# Antibody replacements against a DUF1376 domain-containing protein

The target is a DUF1376 domain-containing protein from Gammaproteobacteria: MSSVSPDALHPLPEPLTPTDCDLSTFAFMPLDVQRLLTSETWVLGSGDERAAAMTLWLASWHQVPAASVPDNDRMLAHLSQCARWDKVKAHVLRGWVKCSDGRLYHPVVAEKALESWVEKLLNAISGATGNARRWGVEVVAADRKLTQ

The starting antibody Fv, with heavy (HC) and light (LC) chains each numbered sequentially, is: VH: EVQLQQSGPELVQPGASVKISCKTSGYTFEYYYSHWVKQSHGKSLEWIGGIRDDDGATSYKQSFKDKATLTVDKSSSTAYMELNSLTSEDSAVYYCATNAYVYWGQGTLVTVSA VL: DILLTQSPAILSVSPGERVSFSCRASQSIGFALHWFQQRINGSPRLLIEYATISASGIPSRFSGSGSGTDFTLTINSVESEDIADYYCQQKNSVLSTFGSGTKLEIK

Predicted starting complex, target first:
Amino acid sequence: MSSVSPDALHPLPEPLTPTDCDLSTFAFMPLDVQRLLTSETWVLGSGDERAAAMTLWLASWHQVPAASVPDNDRMLAHLSQCARWDKVKAHVLRGWVKCSDGRLYHPVVAEKALESWVEKLLNAISGATGNARRWGVEVVAADRKLTQ
Amino acid sequence: EVQLQQSGPELVQPGASVKISCKTSGYTFEYYYSHWVKQSHGKSLEWIGGIRDDDGATSYKQSFKDKATLTVDKSSSTAYMELNSLTSEDSAVYYCATNAYVYWGQGTLVTVSA
Amino acid sequence: DILLTQSPAILSVSPGERVSFSCRASQSIGFALHWFQQRINGSPRLLIEYATISASGIPSRFSGSGSGTDFTLTINSVESEDIADYYCQQKNSVLSTFGSGTKLEIK
Repeated sequence: MSSVSPDALHPLPEPLTPTDCDLSTFAFMPLDVQRLLTSETWVLGSGDERAAAMTLWLASWHQVPAASVPDNDRMLAHLSQCARWDKVKAHVLRGWVKCSDGRLYHPVVAEKALESWVEKLLNAISGATGNARRWGVEVVAADRKLTQ
Repeated sequence: EVQLQQSGPELVQPGASVKISCKTSGYTFEYYYSHWVKQSHGKSLEWIGGIRDDDGATSYKQSFKDKATLTVDKSSSTAYMELNSLTSEDSAVYYCATNAYVYWGQGTLVTVSA
Repeated sequence: DILLTQSPAILSVSPGERVSFSCRASQSIGFALHWFQQRINGSPRLLIEYATISASGIPSRFSGSGSGTDFTLTINSVESEDIADYYCQQKNSVLSTFGSGTKLEIK
């Protein structure tokens, strides 16, 4: 059972990014500086907890779907690059959401991943435009001046 | 089953201090943030501050920095909030909440009578 | 500070009706919007987290939608036990703020 959210008797939420959300060609992950610096993770975290949390966010950026990681303690320890994963994981995994595909998603990283993925689809043009409009209207439109 | 049990209602005079406790039971894992929230009669909820139960790290809303002091006793799984220099504006129900606001205490009514 | 504006202040409906609660944020908060129910003399109860994700044990008639600045809580078919105040909360930062609330009444 994940430490992030219970999956007891209720349907798990749908994945927060599309199943084909692949940002492996995006070398830069956007960060909202003030949002990060004032977050619970940062304000209430130790140095080791902050480092493991950031590493896991960065690792999730190039997962497919983007913003997700496996719900597997050994894999999480590996992706976090933290020698003392058991010591930091309770703090680091707060705010991650288990979804119906069995993976953990970080909602804030997912917001940025969707913005980047919509831009990727718009650059590819045609059929992707319809898909980008569906996802982008709910997530990206508030942060960009691009049309909805 | 996780339960947060808060200390009972307080009737106090202006200028006094009060210390509210919040004991967590049924949770066997390492630590959580204890958040404290004020609800004045007929009004919304207002975040006061939060504290980690393992090392005592705190964060406060600026307006409460001189009003509230948060502490924890990890050995008893009890968080505390002390309110000082009470005025009638401090009369409210005060809640503790943990695990990203999934678990809430029953609330503690503080009444400051003139 | 991020301000949350809830409307209307009071919703009065008959059992079985569909109702929607509105919450608007003063700036974009992405999905960092959460919904709570508070019955008379009760503690707040988490209903929806991250705008759309139902908390454990919450009846399926509750759902959330929206992102950025405009968010909606919906009860698909109101029951008498749903009489309560409903609050939105943002956790875009550790300095959490709550909306002013919407009271749900049953006619």

All structures and outcomes here are computed, and none has been tested experimentally.

## LC p.Gly30Val

What happens when CDR-L1 gains a branched side chain?

Prediction: The replacement is computed to be strongly unfavorable. LC Gly30 only grazes target Glu111, and the mutant has no reliable pose. Valine may crowd the loop or restrict a backbone shape that glycine allows.

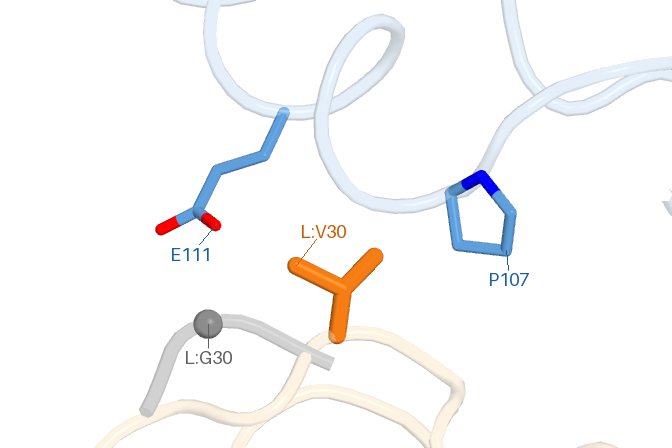
LC p.Gly30Val near target Pro107 and Glu111, with the old side chain gray, the new one orange and target residues blue. Throughout, dashed lines are the polar contacts of just the one model drawn; the text counts only contacts that most of the models share.

## LC p.Tyr50Arg

Can arginine stand in for a CDR-L2 tyrosine?

Prediction: This mutant is computed to be unfavorable. LC Tyr50 rests on target Pro107, whereas arginine leaves the placement uncertain. A flat aromatic ring probably suits proline better than a flexible, charged chain.

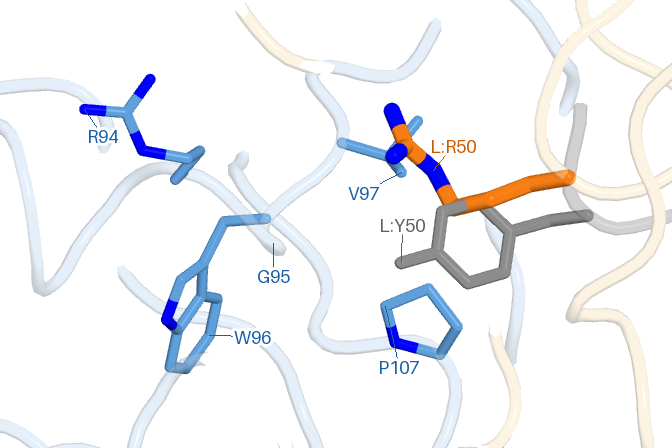
LC p.Tyr50Arg near target Val97 and Pro107.

## HC p.Arg52Asp, HC p.Ala57Ser and LC p.Ser93Thr

How does a CDR-H2 charge reversal fare alongside two modest replacements?

Prediction: The combination is computed to be strongly unfavorable, with no dependable pose. In the template, HC Arg52 forms a salt bridge with target Glu49 and hydrogen-bonds to the Leu44 backbone. HC Ala57 brushes target Leu44, and LC Ser93 lies against target Thr38. Repulsion between aspartate and Glu49 is a plausible cause, though not isolated.

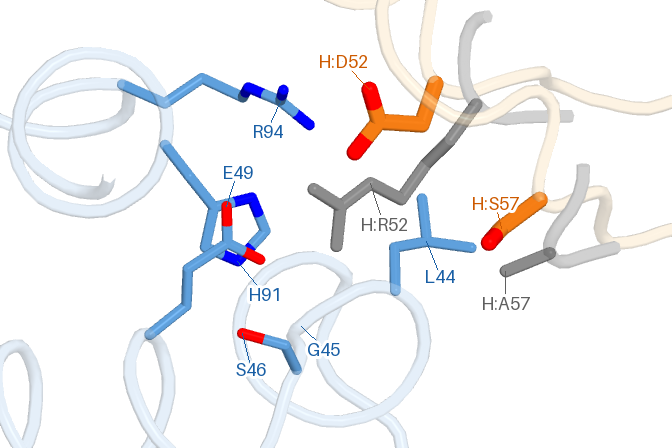
HC p.Arg52Asp and HC p.Ala57Ser near target Leu44 and Glu49.

## HC p.Tyr33Gln

What follows when a CDR-H1 ring becomes an amide?

Prediction: Glutamine is computed to be strongly unfavorable. HC Tyr33 lies against target Glu40, Leu44, His91 and Arg94 and hydrogen-bonds to His91. The mutant cannot be placed with confidence, perhaps because glutamine loses this fit without supplying another.

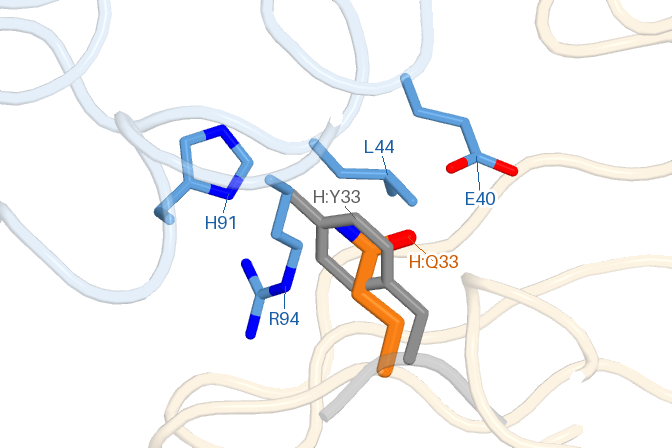
HC p.Tyr33Gln among target Glu40, Leu44, His91 and Arg94.

## HC p.Tyr32Pro, HC p.Asn99Asp, LC p.Ile29Arg and LC p.Ser93Gly

What comes of changing loops in both chains together?

Prediction: The set is computed to be strongly unfavorable, and its pose is unresolved. Originally, HC Tyr32 and HC Asn99 skim target Arg94, LC Ile29 skims target Arg35 and Glu111, and LC Ser93 meets target Thr38. These mostly light contacts explain little; proline or arginine might distort a loop.

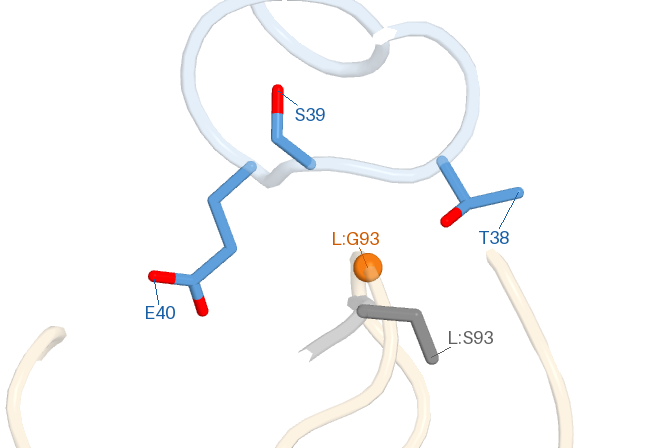
LC p.Ser93Gly beside target Thr38, Ser39 and Glu40.

## HC p.Ala57Arg and HC p.Asn99Ser

How does a longer CDR-H2 side chain combine with a shorter one in CDR-H3?

Prediction: The pair is computed to be favorable and becomes the template. Where alanine hardly reached target Leu44, HC Arg57 lies against it and donates hydrogen bonds to the Leu44 and Gly45 backbones. HC Ser99 stays marginal, near target Glu40 and Arg94. The pose shifts, adding a hydrogen bond from the LC Pro59 backbone to target His10. Arginine's reach may explain the gain, but it is not tested alone.

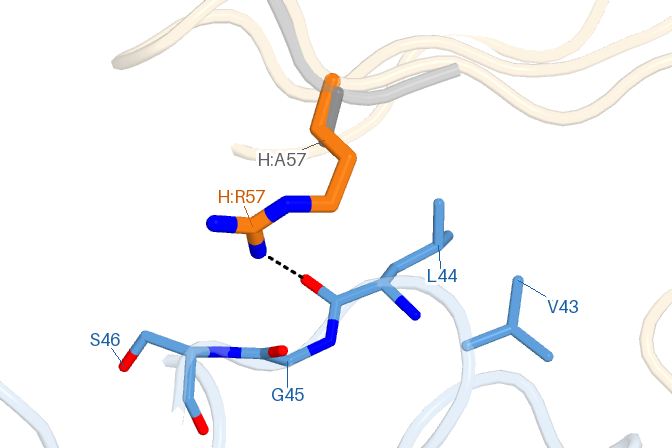
HC p.Ala57Arg beside target Leu44 and Gly45.

## LC p.Gly30Asn, LC p.Ser93Leu and LC p.Val94Gln

What do larger residues in CDR-L1 and CDR-L3 do?

Prediction: Together they are computed to be strongly unfavorable, leaving no trustworthy pose. In the template, LC Val94 shares a backbone hydrogen bond with target Thr38 and contacts Glu40 and Val43. Glutamine may suit that partly hydrophobic patch poorly, but LC Ser93 on target Thr38 and LC Gly30 near target Glu111 also change.

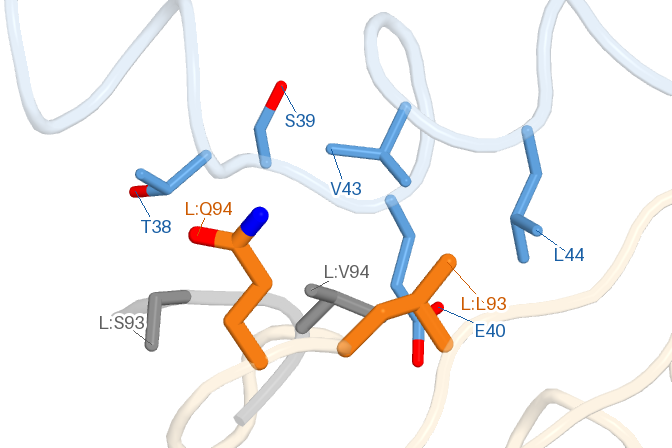
LC p.Val94Gln and LC p.Ser93Leu, overlaid on the template's pose, near target Thr38, Glu40 and Val43.

## HC p.Tyr32Phe and LC p.Val94Ile

What if CDR-H1 loses a hydroxyl while CDR-L3 gains a carbon?

Prediction: This mutant is computed to be favorable and is carried forward. LC Ile94 keeps valine's contacts and also reaches target Leu44, plausibly improving hydrophobic packing. HC Phe32 gives up tyrosine's contact with target Ala90 and only grazes Arg94, which gains a hydrogen bond from HC Ser99. Neither replacement can claim sole credit.

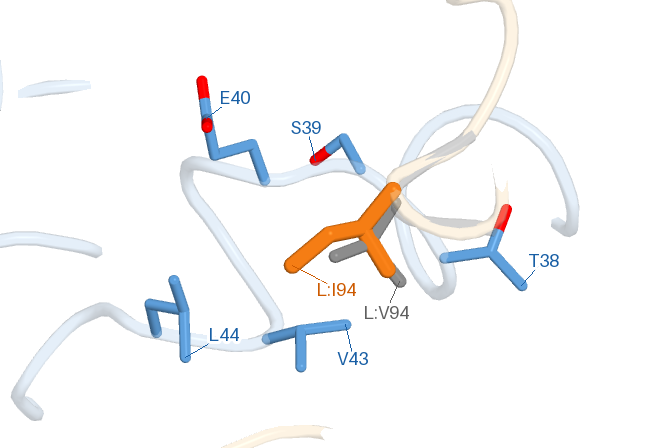
LC p.Val94Ile near target Thr38, Val43 and Leu44.

## HC p.Tyr33Thr

How does threonine fare in place of this CDR-H1 ring?

Prediction: Threonine is computed to be favorable and joins the template. Tyrosine's packing against target Glu40, Leu44 and Arg94 gives way to a hydrogen bond with Glu40, while LC Phe31 loses touch with target Leu114. A short hydroxyl side chain may meet the carboxylate better than the longer glutamine could, although the templates differ.

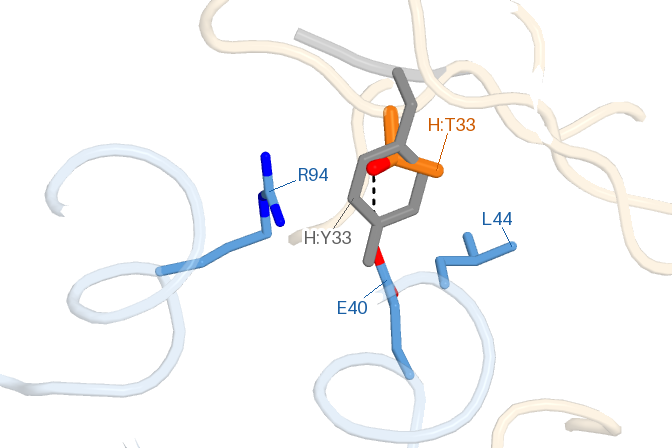
HC p.Tyr33Thr near target Glu40, Leu44 and Arg94.

## HC p.Phe32Asp, HC p.Asp53Met and LC p.Asn92Tyr

What results from moving a negative charge between HC loops and adding a CDR-L3 ring?

Prediction: The mutant is computed to be neutral, so the template stays. HC Asp32 forms a salt bridge with target Arg94, where phenylalanine had no stable contact. LC Tyr92 still rests on target Arg35 but moves its hydrogen bond from there to target Asp32. HC position 53 remains unengaged. HC Thr33 gains target Leu44 while LC Tyr50 loses target Val97, so gains and losses may cancel.

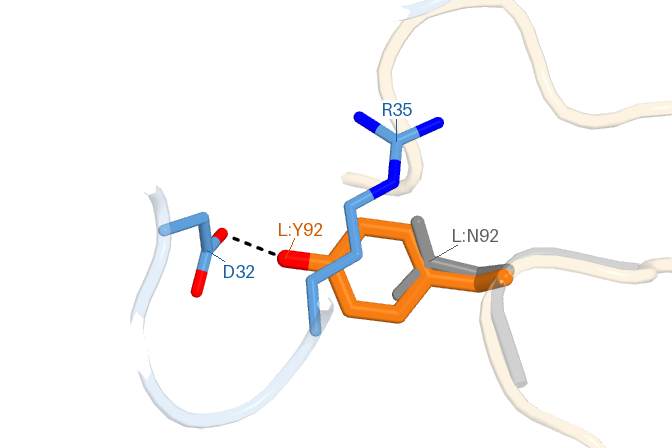
LC p.Asn92Tyr near target Asp32 and Arg35.

## HC p.Tyr31Ser, HC p.Phe32Asp, HC p.Ala100Asp and LC p.Asn92Tyr

How do that aspartate and tyrosine behave with different partners?

Prediction: This combination is computed to be favorable and replaces the template. HC Ser31 trades tyrosine's contact with target Ala90 for a backbone hydrogen bond to Arg94. HC Asp32 packs and pairs with that arginine, while HC Ser99 withdraws. LC Tyr92 again bonds to target Asp32, and HC Thr33 gains target Leu44. HC Asp100, unlike alanine, approaches target Glu40, a potential repulsion. The joint grip on Arg94 may outweigh this.

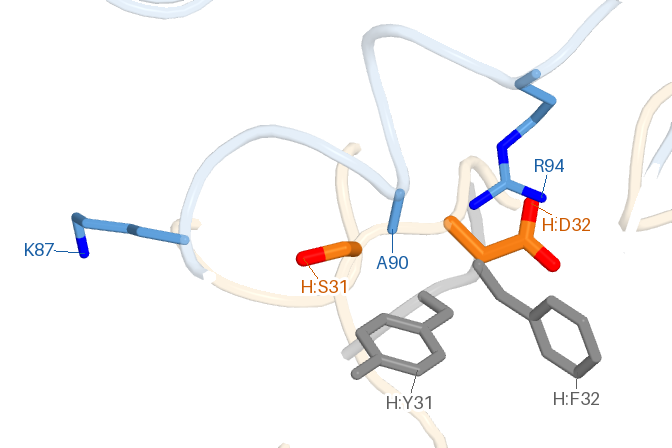
HC p.Tyr31Ser and HC p.Phe32Asp near target Ala90 and Arg94.

## HC p.Thr28Gly, HC p.Thr58Ser and LC p.Phe31Trp

What about a larger CDR-L1 ring with two smaller HC residues?

Prediction: The mutant is computed to be favorable and is adopted. LC Trp31 keeps phenylalanine's packing and backbone hydrogen bond with target Glu111, and spreads over Leu16, Pro107, Ala110 and Leu114. HC position 28 still makes no lasting contact, and HC position 58 still brushes target Leu44. HC Arg57 loses its bond to target Gly45. Broader hydrophobic coverage is the likeliest explanation, though not isolated.

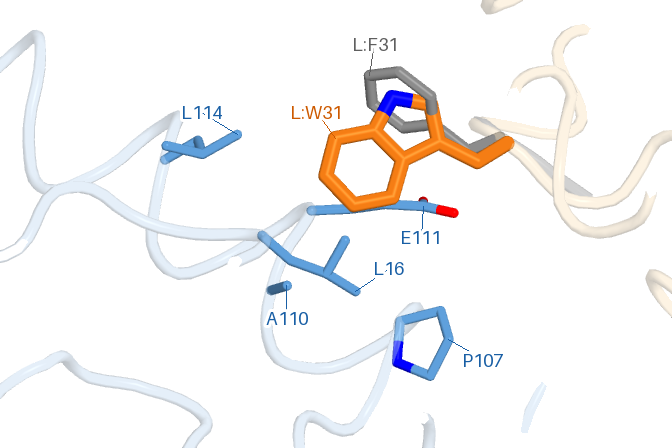
LC p.Phe31Trp among target Leu16, Pro107, Ala110, Glu111 and Leu114.

## HC p.His35Leu, HC p.Ser59Asn and LC p.Ser93Gly

What happens when leucine replaces a CDR-H1 histidine amid changes to two serines?

Prediction: These replacements are computed to be unfavorable. HC Leu35 cannot make histidine's hydrogen bond to target Glu40, and HC Thr33 also loses Glu40 and Leu44. LC Gly93 loosens contact with target Thr38. HC Asn59 settles against target Val43, and hydrogen bonds to target Gly45 and Arg94 return, apparently without making up for Glu40's lost partners.

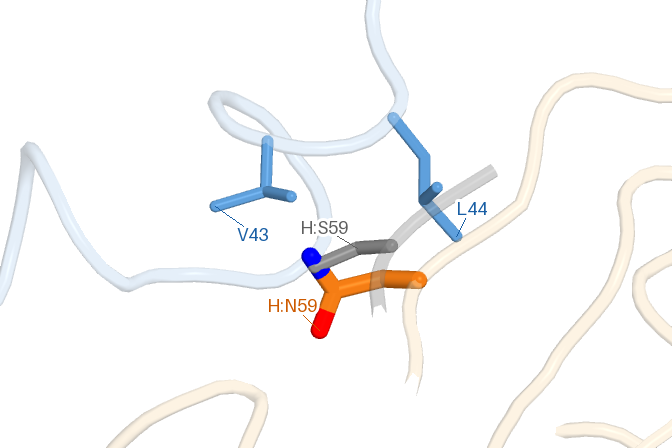
HC p.Ser59Asn beside target Val43 and Leu44.

## HC p.Ser59Lys, HC p.Ser99Thr and HC p.Asp100Gly

What follows from adding lysine to CDR-H2 while remodeling CDR-H3?

Prediction: The result is computed to be neutral, and the template is kept. HC Lys59 rests on target Val43, which serine only brushed. HC Thr99, like serine, grazes target Arg94, as does HC Gly100, which removes the like charge near target Glu40. The contacts do not explain why no gain follows.

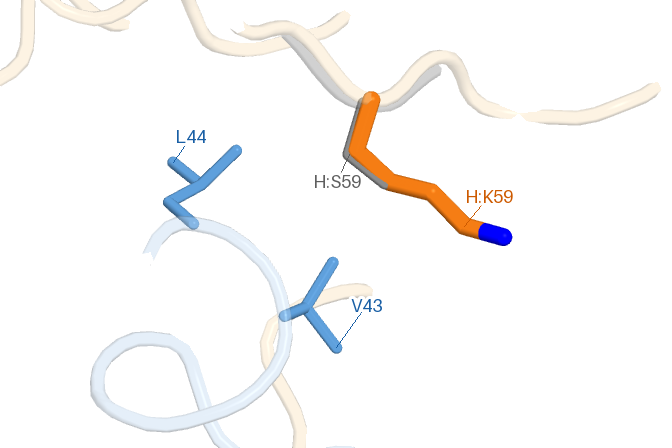
HC p.Ser59Lys beside target Val43 and Leu44.

## What this target wants from a binder

The best design is the mutant that introduces LC Trp31, computed to be far more favorable than the start, with a confidently modelled interface: VH: EVQLQQSGPELVQPGASVKISCKTSGYGFESDTSHWVKQSHGKSLEWIGGIRDDDGRSSYKQSFKDKATLTVDKSSSTAYMELNSLTSEDSAVYYCATSDYVYWGQGTLVTVSA VL: DILLTQSPAILSVSPGERVSFSCRASQSIGWALHWFQQRINGSPRLLIEYATISASGIPSRFSGSGSGTDFTLTINSVESEDIADYYCQQKYSILSTFGSGTKLEIK

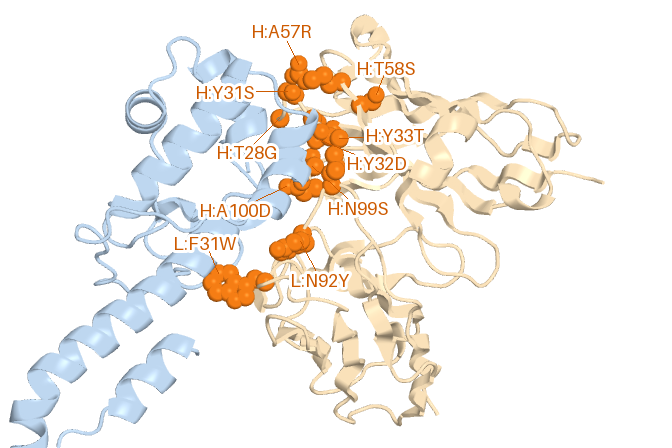
The final complex, with the target pale blue, the binder pale orange and side chains that differ from the start as orange spheres.

The predictions favor hydrogen-bond donors at HC 33 and 35, threonine and histidine, for target Glu40. They favor arginines at HC 52 and 57, which both end up pairing with target Glu49 and bonding to the Leu44 backbone. Serine at HC 31 and aspartate at HC 32 together hold target Arg94.

On the LC, they favor hydrophobic coverage: tryptophan at 31 over the target patch around Ala110 and Leu114, tyrosine at 50 on Pro107, isoleucine at 53 on Pro13 and Val97, and isoleucine at 94 on Val43 and Leu44. LC Tyr92 and LC Ser93 rest on target Arg35 and Thr38.

The clearest replacements to avoid are valine at LC 30, arginine at LC 50 and glutamine at HC 33, each unfavorable alone. Combined mutants also caution against aspartate at HC 52, leucine at HC 35 and glutamine at LC 94.